The target was an SRPBCC family protein from a Planctomycetaceae bacterium.

Target sequence: MASFEDRVTIERSVEDVFDFFSVTRNHEKISQGHLGVAFTQAPERFEQGSMLHFDIQGFGQTQSVVYEILEFERPERYLEQQVEGPMKQWIHEHLFIPEGDTTIVVDKVRFEPPGGLIGMLLTESRILESLDEGIFSRNQMLKQILEGGAA

Starting minibinder sequence: RKSPEELIKELKEFIKEAREAIKKSDQKSPLAKKLKKAVDEAEKIADSNPMAYYGFIAKLMYLN

Backbone model:
Amino acid sequence: MASFEDRVTIERSVEDVFDFFSVTRNHEKISQGHLGVAFTQAPERFEQGSMLHFDIQGFGQTQSVVYEILEFERPERYLEQQVEGPMKQWIHEHLFIPEGDTTIVVDKVRFEPPGGLIGMLLTESRILESLDEGIFSRNQMLKQILEGGAA
Amino acid sequence: RKSPEELIKELKEFIKEAREAIKKSDQKSPLAKKLKKAVDEAEKIADSNPMAYYGFIAKLMYLN
């Protein structure tokens, strides 16, 4: 079981930042980059028990993925877990910590890589590198959108 | 963050590992064939696109 943690400060209130993350289509705005993510079945807003169906597209491959919002504690925290997808386990906790008029967004991911031939090649280290790059890119877009693009 | 040169090097080493794993596998299997195709495609752009490293990782995650 591997773990990842990163954080970014966003100059918006905790309610604003959490509510931005709770709107399904906002994730498409901040996850545009190396892979295409398209929700195929999801509620307009997250709540406890929400099921998120989406396709990930890259290099001519399409893979269906399903996540569940297991815990949802506005405006402080929510927890999502892979229900269907490539990993043996994938759990992503989102924390929103107020700091004056700003928010510290913390992403905590715990995962277990796939097995078999792919798992021998797709090591924890390689998955962590990809996750670090992806979260870094997500955080840059998040700041740009919520802080008015003065990057 | 890795430099463009480091990313190119990492991808070339990853490709080498993948080819060795294919050689030791059931090469006729659908998965081994998909992996070989992904490796061939990654090799074509390995010298010119440093971000291909992350693309290849992503491709393998969903190669099923």

Every structure and every change in binding described here was predicted by computation, and none was measured.

What happened with Glu41Asn was that predicted binding stayed put. Position 41 lay in the binder's second helix, and neither the glutamate nor the shorter, uncharged asparagine made steady contact with the target. With no interaction gained or lost, the starting sequence remained the working design.

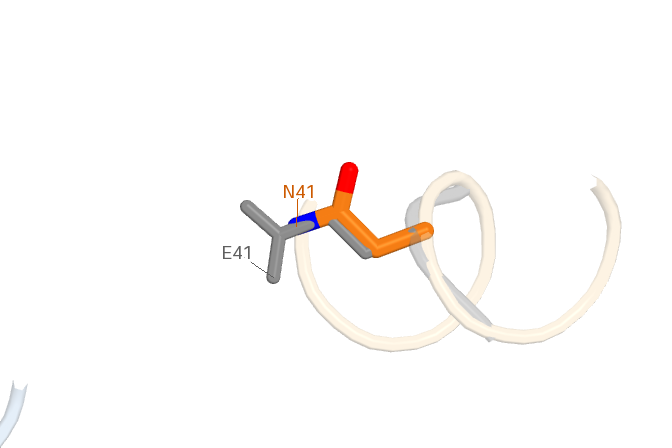
Glu41Asn, with no target residue near enough to draw; close-ups show the old side chain in gray, the new one in orange and target residues in blue. Only one of the repeated predictions is pictured each time, with dashes for its possible hydrogen bonds; a bond that most other predictions lack is treated as absent in the text.

The variant with Arg1Trp/Phe14Met/Leu35Val was predicted to bind comparably to the working design. Tryptophan at the N-terminus gave up arginine's salt bridges to the target's Asp132 and Glu133, along with its packing on Phe136. Met14 in the first helix still touched the target's Arg126, and Val35 in the second still touched Leu117, but both lost Leu121. New contacts elsewhere, including the binder's Ile22 against the target's Leu117, may have compensated. The substitutions were not kept.

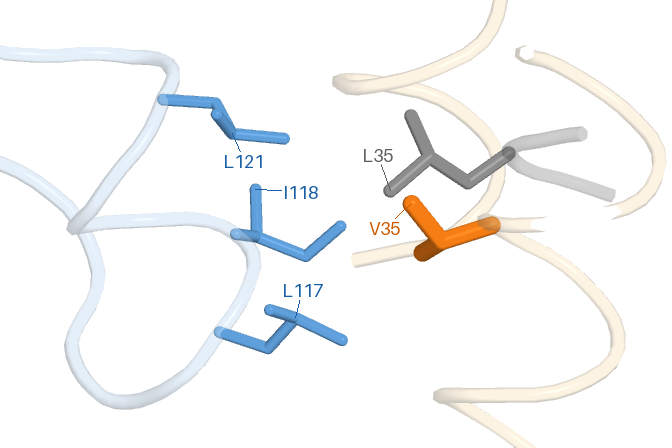
Leu35Val beside the target's Leu117, Ile118 and Leu121.

When it came to Leu63Ser, predicted binding got much worse. Leu63, in the binder's C-terminal loop, had rested against the target's Ile118. Serine left that residue and lay against the target's Phe59, hydrogen bonding to its backbone, and several other binder residues also picked up Phe59. Those additions did not rescue the variant, which was discarded. A small polar side chain probably could not replace the burial of one hydrophobic surface against another.

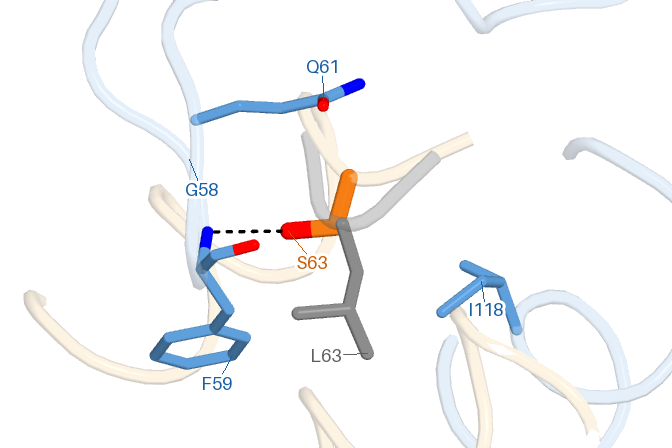
Leu63Ser with the target's Gly58, Phe59, Gln61 and Ile118.

With Ala38Val/Glu41Asn/Ala58Glu, predicted binding came out stronger than for the working design. Positions 38 and 41 in the second helix had made no steady contact, and now both packed against the target's Phe59. In the third helix, Ala58 had touched only the target's Leu35. The longer glutamate extended that contact to Gly33 and His34 and hydrogen bonded to the His34 backbone, where a carboxylate can accept a bond from an amide NH.

Glu41Asn had made little difference alone, so the gain presumably needed at least one of its companions, though their shares could not be separated. All three substitutions entered the working design.

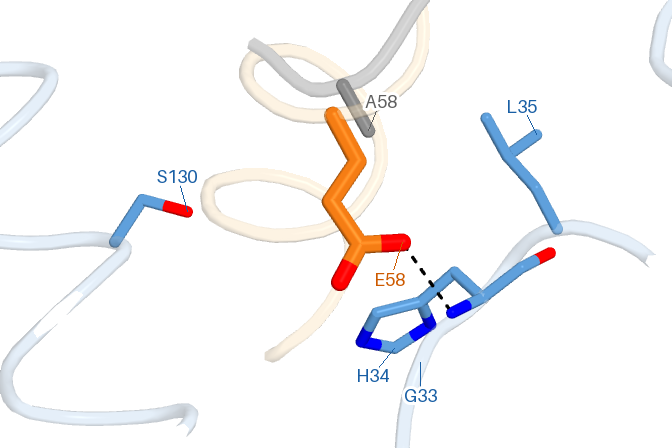
Ala58Glu with the target's Gly33, His34, Leu35 and Ser130.

What happened with Arg1Met/Ala18Lys/Tyr62Ala was that predicted binding fell sharply, and the binder could no longer be placed on the target with confidence. In the working design, Arg1 paired with the target's Asp132, Ala18 in the first helix sat against Leu121, and Tyr62 in the third lay among the target's Leu35, Ile56, Gln63 and Pro86. Removing the tyrosine ring could have left a hollow, and lysine could have crowded a hydrophobic contact with a long, charged side chain. Without a reliable structure, these remained conjectures. The variant was dropped.

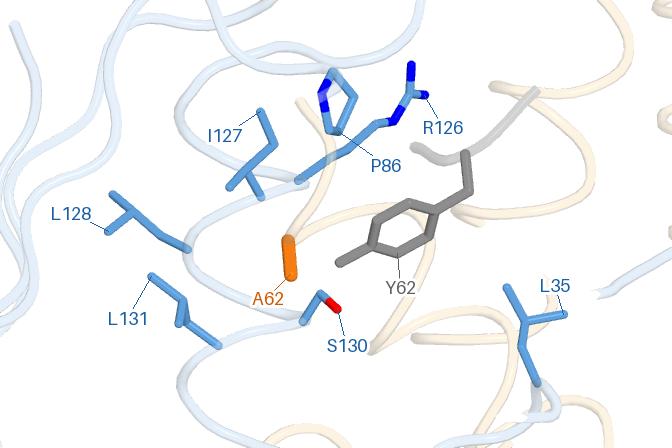
Tyr62Ala, with the variant laid onto the earlier design's pose, shown with the target's Leu35, Pro86, Ile127 and Ser130.

The variant with Leu60Ile/Met61Ile/Tyr62Lys was predicted to be a far weaker binder than the working design. These were consecutive positions at the end of the third helix. Ile60 kept the target's Leu122 and added Ile118, while Ile61 kept Met87 and Leu122 but exchanged Ile127 for Pro86. Lys62 hydrogen bonded to the backbone of the target's Gln57, but of tyrosine's packing partners it retained only Ile56. The binder's Val38 also lost Phe59, and Glu58 lost its backbone hydrogen bond.

A charge in a largely hydrophobic site was a plausible cause, as were adjacent beta-branched residues, which suit a helix less well than leucine and methionine. None of the three was retained.

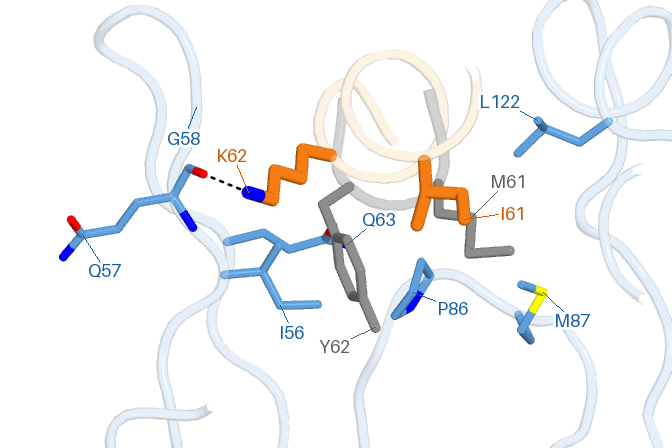
Tyr62Lys and Met61Ile among the target's Ile56, Gln57, Gln63, Pro86, Met87 and Leu122.

When it came to Asn64His, predicted binding got better. The binder's C-terminal asparagine had only grazed the target's Gln63. Histidine hydrogen bonded to the backbone of the target's Ser64 and packed against Gly85 and Pro86. Glycine and proline offer a compact surface on which a flat ring can rest, so the substitution probably turned a loose end into an anchor. Nearby, the binder's Met61 gained the target's Trp90, while Tyr62 gave up Pro86. His64 joined the working design.

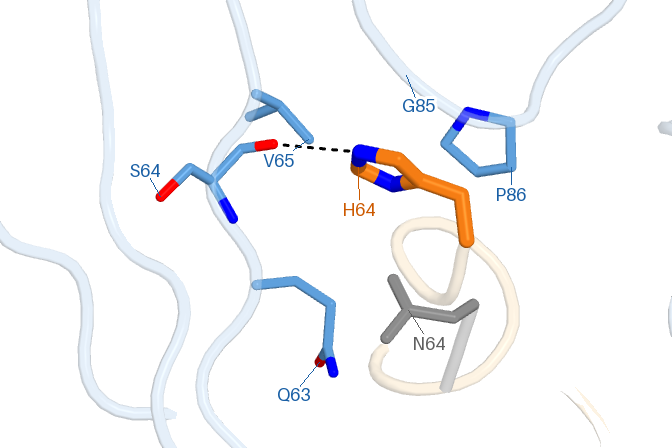
Asn64His with the target's Gln63, Ser64, Val65, Gly85 and Pro86.

With Gly55Leu/Phe56Trp/Leu63Val, predicted binding came out much weaker than for the working design. In the third helix, Gly55 had only brushed the target's His34, Leu35 and Phe59, and leucine packed against all of them. Trp56, like the phenylalanine before it, hardly reached Phe59. Val63 kept the target's Ile118 but lost Gln63.

Filling space beside a glycine can look attractive, but here the binder's Met51 lost His34 and Glu58 lost Gly33, suggesting that added bulk displaced neighboring contacts. The shorter side chain at 63 could also have contributed. The variant was set aside.

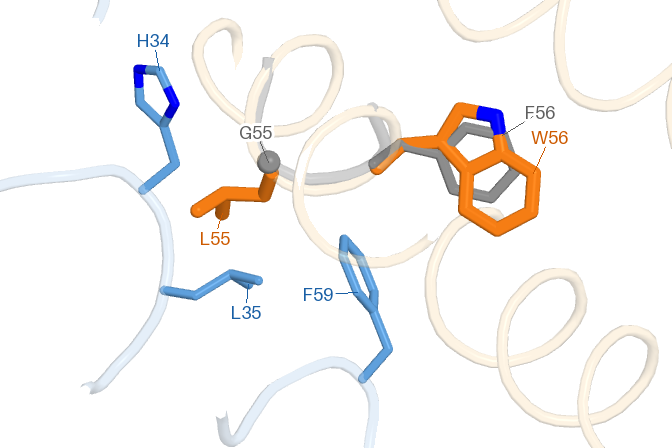
Gly55Leu and Phe56Trp beside the target's His34, Leu35 and Phe59.

What happened with Ala21Asp/Tyr54Glu/Tyr62Phe was that predicted binding dropped steeply. Asp21, in the first helix, put a charge against the target's hydrophobic Leu121, where alanine had been. Tyr54, in the third helix, had packed on the target's His34, Glu129 and Glu133. Glutamate kept His34 and hydrogen bonded to it, but left both acidic residues, as like-charge repulsion would encourage. Phe62 retained the target's Ile56 but lost Val65. Either new carboxylate could have been costly, so the loss could not be pinned on tyrosine's missing hydroxyl. The working design stayed as it was.

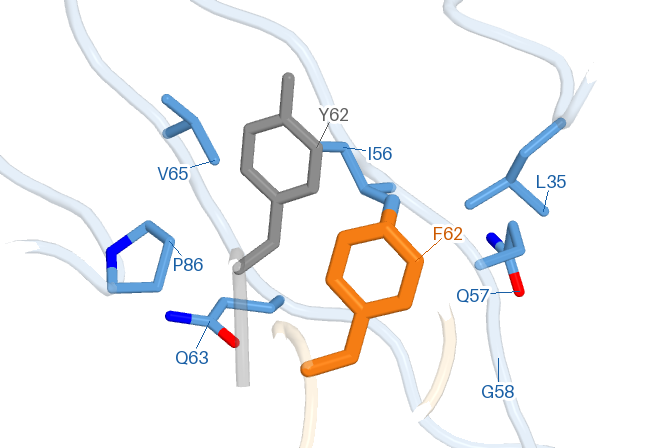
Tyr62Phe with the target's Leu35, Ile56, Gln63, Val65 and Pro86.

The variant with Tyr54Arg was predicted to bind about as well as the working design. Arginine preserved the packing on the target's His34 and Glu133 and formed a salt bridge with Glu133, suiting this acidic patch. However, both it and the binder's Tyr53 lost contact with the target's Glu129, and the binder's Glu10 and Glu58 ended up near like charges on the target. The gains and losses apparently balanced, and Tyr54 was retained.

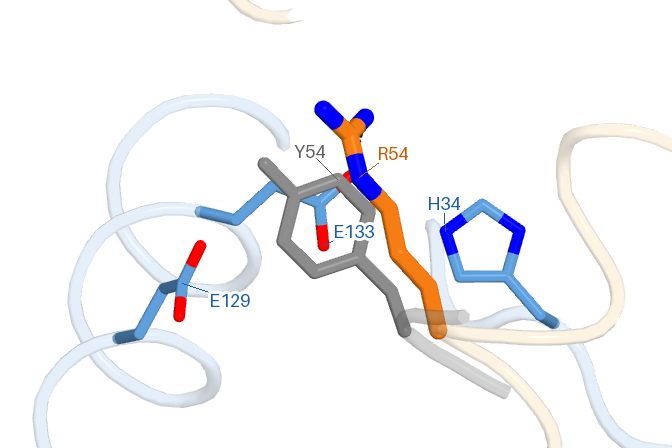
Tyr54Arg with the target's His34, Glu129 and Glu133.

When it came to Ser25Asp/Leu35Ala/Ala42Lys, predicted binding got far worse. Asp25, in the loop after the first helix, still touched the target's Leu117, now presenting a charge to it. The binder's Leu35 had packed on Leu117 and Ile118, whereas alanine scarcely reached Leu117. Lys42, in the second helix, lost alanine's contact with the target's Phe59, and the binder's Glu17 and Ala21 came away from Leu121.

Valine had been tolerated at position 35 in an earlier combination, so alanine may have been too small, but the two new charges were also suspects. The variant was not kept.

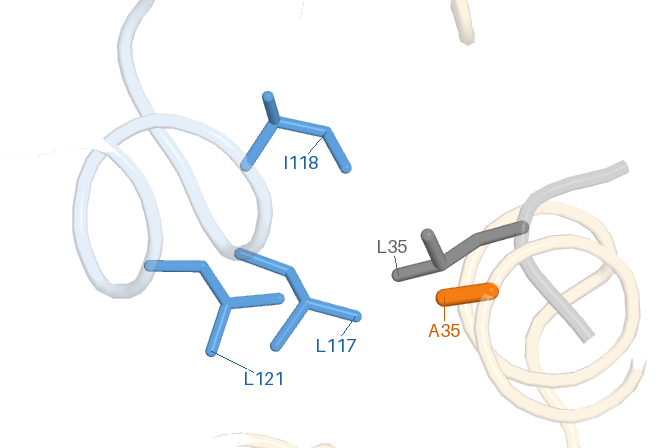
Leu35Ala beside the target's Leu117, Ile118 and Leu121.

With Tyr62Leu, predicted binding came out about equal to that of the working design. Leucine kept the packing on the target's Ile56 and Val65 and added a backbone hydrogen bond with Gln63, although the binder's Glu58 lost its bond to the His34 backbone. This single substitution showed that neither the ring nor the hydroxyl was essential at position 62 in the predictions. A sizeable hydrophobic side chain seemed sufficient, which shifted suspicion in the Tyr62Phe variant toward its two acidic substitutions. Tyr62 stayed in place.

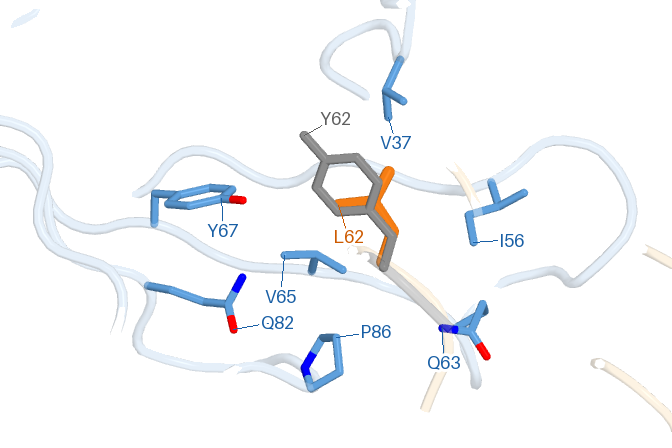
Tyr62Leu among the target's Ile56, Gln63, Val65, Tyr67 and Pro86.

What happened with His64Tyr was that predicted binding held steady. Tyrosine reproduced histidine's hydrogen bond to the backbone of the target's Ser64 and its packing on Gly85 and Pro86. Both rings did the job that asparagine had not, suggesting that this site rewarded a flat surface more than any chemistry peculiar to histidine. The working design kept His64.

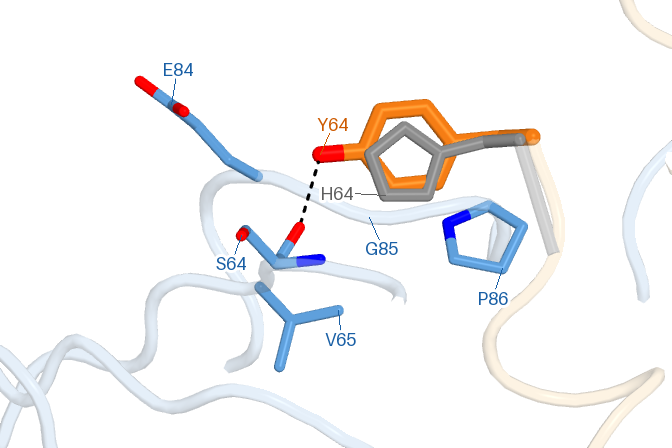
His64Tyr with the target's Ser64, Glu84, Gly85 and Pro86.

The variant with Tyr53Lys was predicted to be on a par with the working design. Tyr53, in the third helix, had packed on the target's Glu129 and hydrogen bonded to it, and lysine replaced those interactions with a salt bridge. The binder's Glu10 also came near Glu129, an unfavorable pairing. Charged groups must shed water to pair, which may explain why the salt bridge offered no clear advantage. The substitution was not adopted.

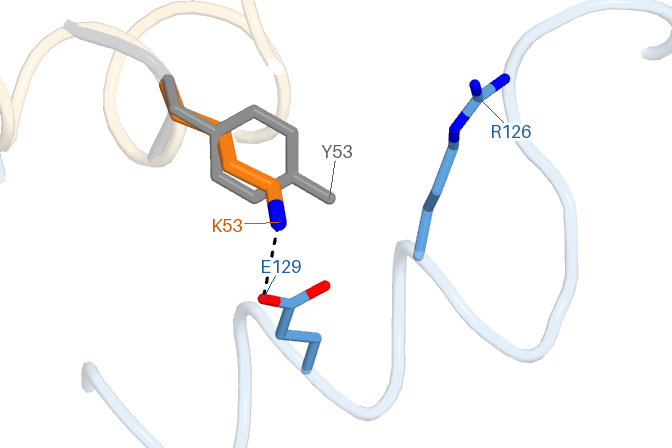
Tyr53Lys beside the target's Arg126 and Glu129.

When it came to Ala32Ile, predicted binding stayed where it was. Alanine at this position in the second helix made only glancing contact with the target's Leu117, and isoleucine did no more. Small rearrangements elsewhere both added and removed contacts. The extra hydrophobic bulk apparently found little target surface to cover, and Ala32 remained.

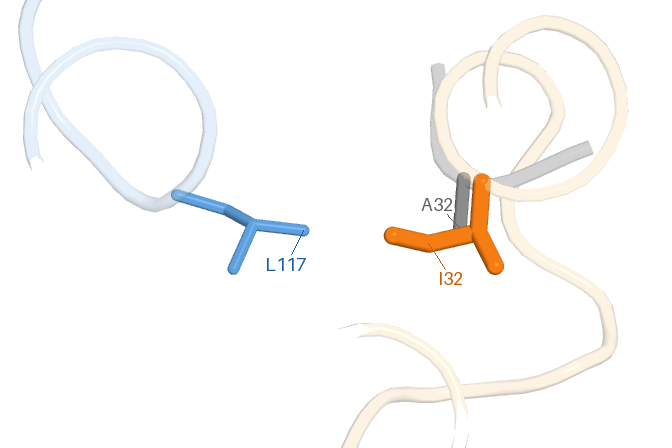
Ala32Ile near the target's Leu117.

With Leu63Phe, predicted binding came out level with that of the working design. Phenylalanine packed on the target's Gln63 and Ile118, as leucine had. Taken with the large losses for serine alone and for the combination containing valine, this suggested that position 63 needed a hydrophobic side chain of roughly leucine's reach, with little to gain from a larger one. Leu63 was kept.

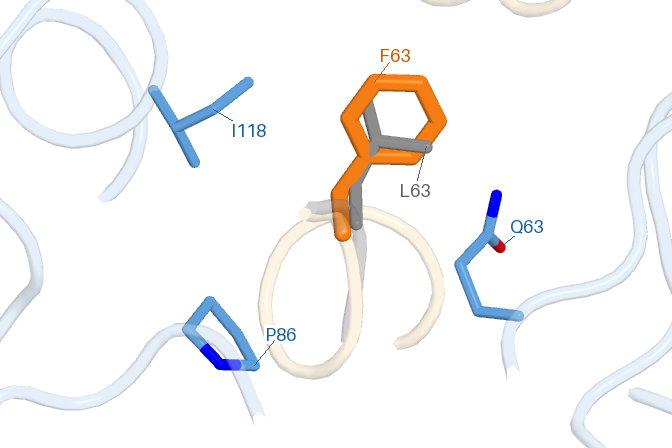
Leu63Phe with the target's Gln63, Pro86 and Ile118.

What happened with Ala18Arg/Ala42Phe/Tyr62Ala was that predicted binding went down sharply, and no dependable bound arrangement emerged. The small alanines at 18 and 42 had fitted against the target's Leu121 and Phe59, respectively, and Tyr62 had covered Ile56 and Val65. Both variants that could not be placed confidently combined a long basic residue at 18 with alanine at 62, so those effects could not be disentangled. Phenylalanine at 42 might have added crowding. The variant was discarded.

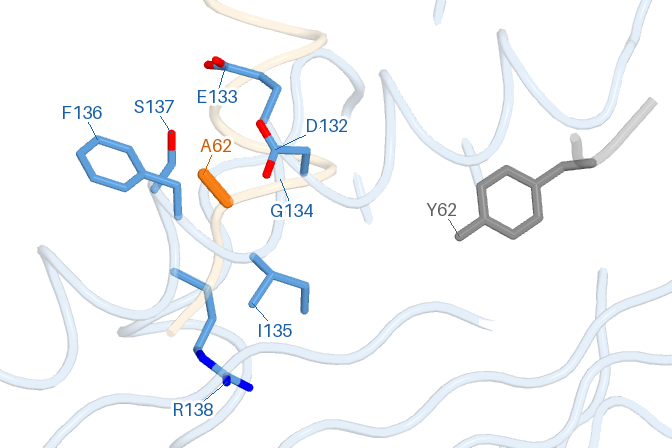
Tyr62Ala, with the variant laid onto the earlier design's pose, shown with the target's Asp132, Glu133, Phe136 and Arg138.

The variant with Ala52Met was predicted to bind much like the working design. Alanine, in the third helix, had been just within reach of the target's Phe59. Methionine packed on both Phe59 and His34, and the binder's Glu58 gained a hydrogen bond to His34. The contacts did not explain why these additions brought no clear benefit, and the substitution was left out.

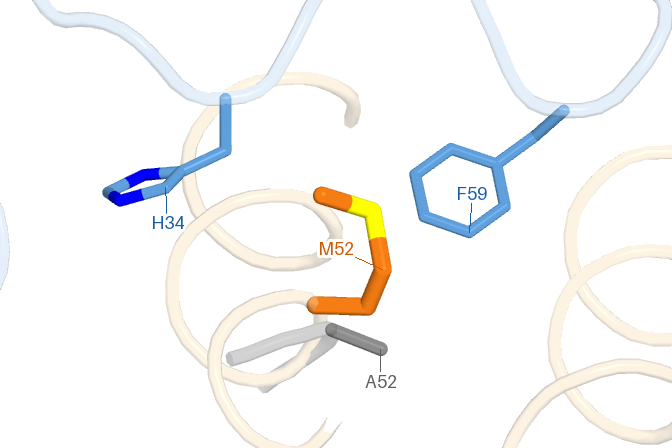
Ala52Met beside the target's His34 and Phe59.

The best design overall carried Ala38Val/Glu41Asn/Ala58Glu/Asn64His. It was predicted to bind far better than the starting minibinder, with a confidently modelled interface.

Final sequence: RKSPEELIKELKEFIKEAREAIKKSDQKSPLAKKLKKVVDNAEKIADSNPMAYYGFIEKLMYLH

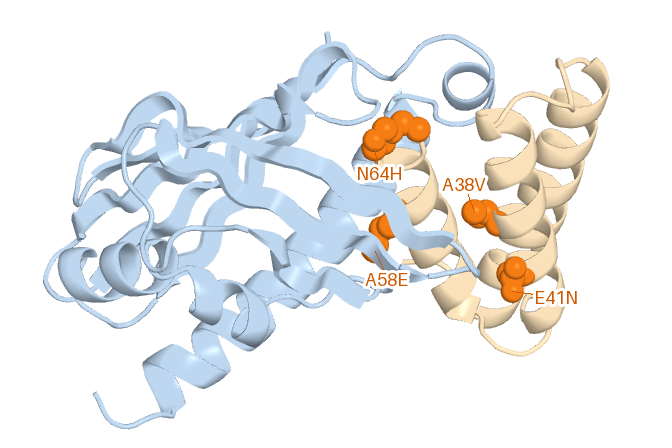
The final complex, with the target in pale blue, the binder in pale orange and the side chains that differ from the start as orange spheres.

The predictions favored a binder anchored by the end of its third helix and the tail beyond. Leu60 and Met61 covered the target's Leu122, with Met61 also reaching Met87, Trp90 and Ile127. Position 62 accepted tyrosine or leucine against the target's Ile56 and Val65, position 63 accepted leucine or phenylalanine against Ile118, and position 64 did best with a ring, histidine or tyrosine, over Gly85 and Pro86. Lys59, never varied, hydrogen bonded to the target's backbone at Ile56, Gly58 and Gln61.

Around that anchor, the predictions favored Val38 and Asn41 against the target's Phe59 together with Glu58 at the His34 backbone. The best design also kept small residues at 18, 21 and 42 and leucine at 35, facing the target's Leu121, Phe59, Leu117 and Ile118. Toward the target's Glu129 and Glu133, tyrosine or a basic residue served comparably at 53 and 54.

The clearest thing to avoid was a small polar residue at 63. On the less direct evidence of combined substitutions, the predictions also disfavored alanine or lysine at 62, alanine at 35, added bulk at 55 and 56, an acid at 54, and new charges against the target's Leu117, Leu121 or Phe59.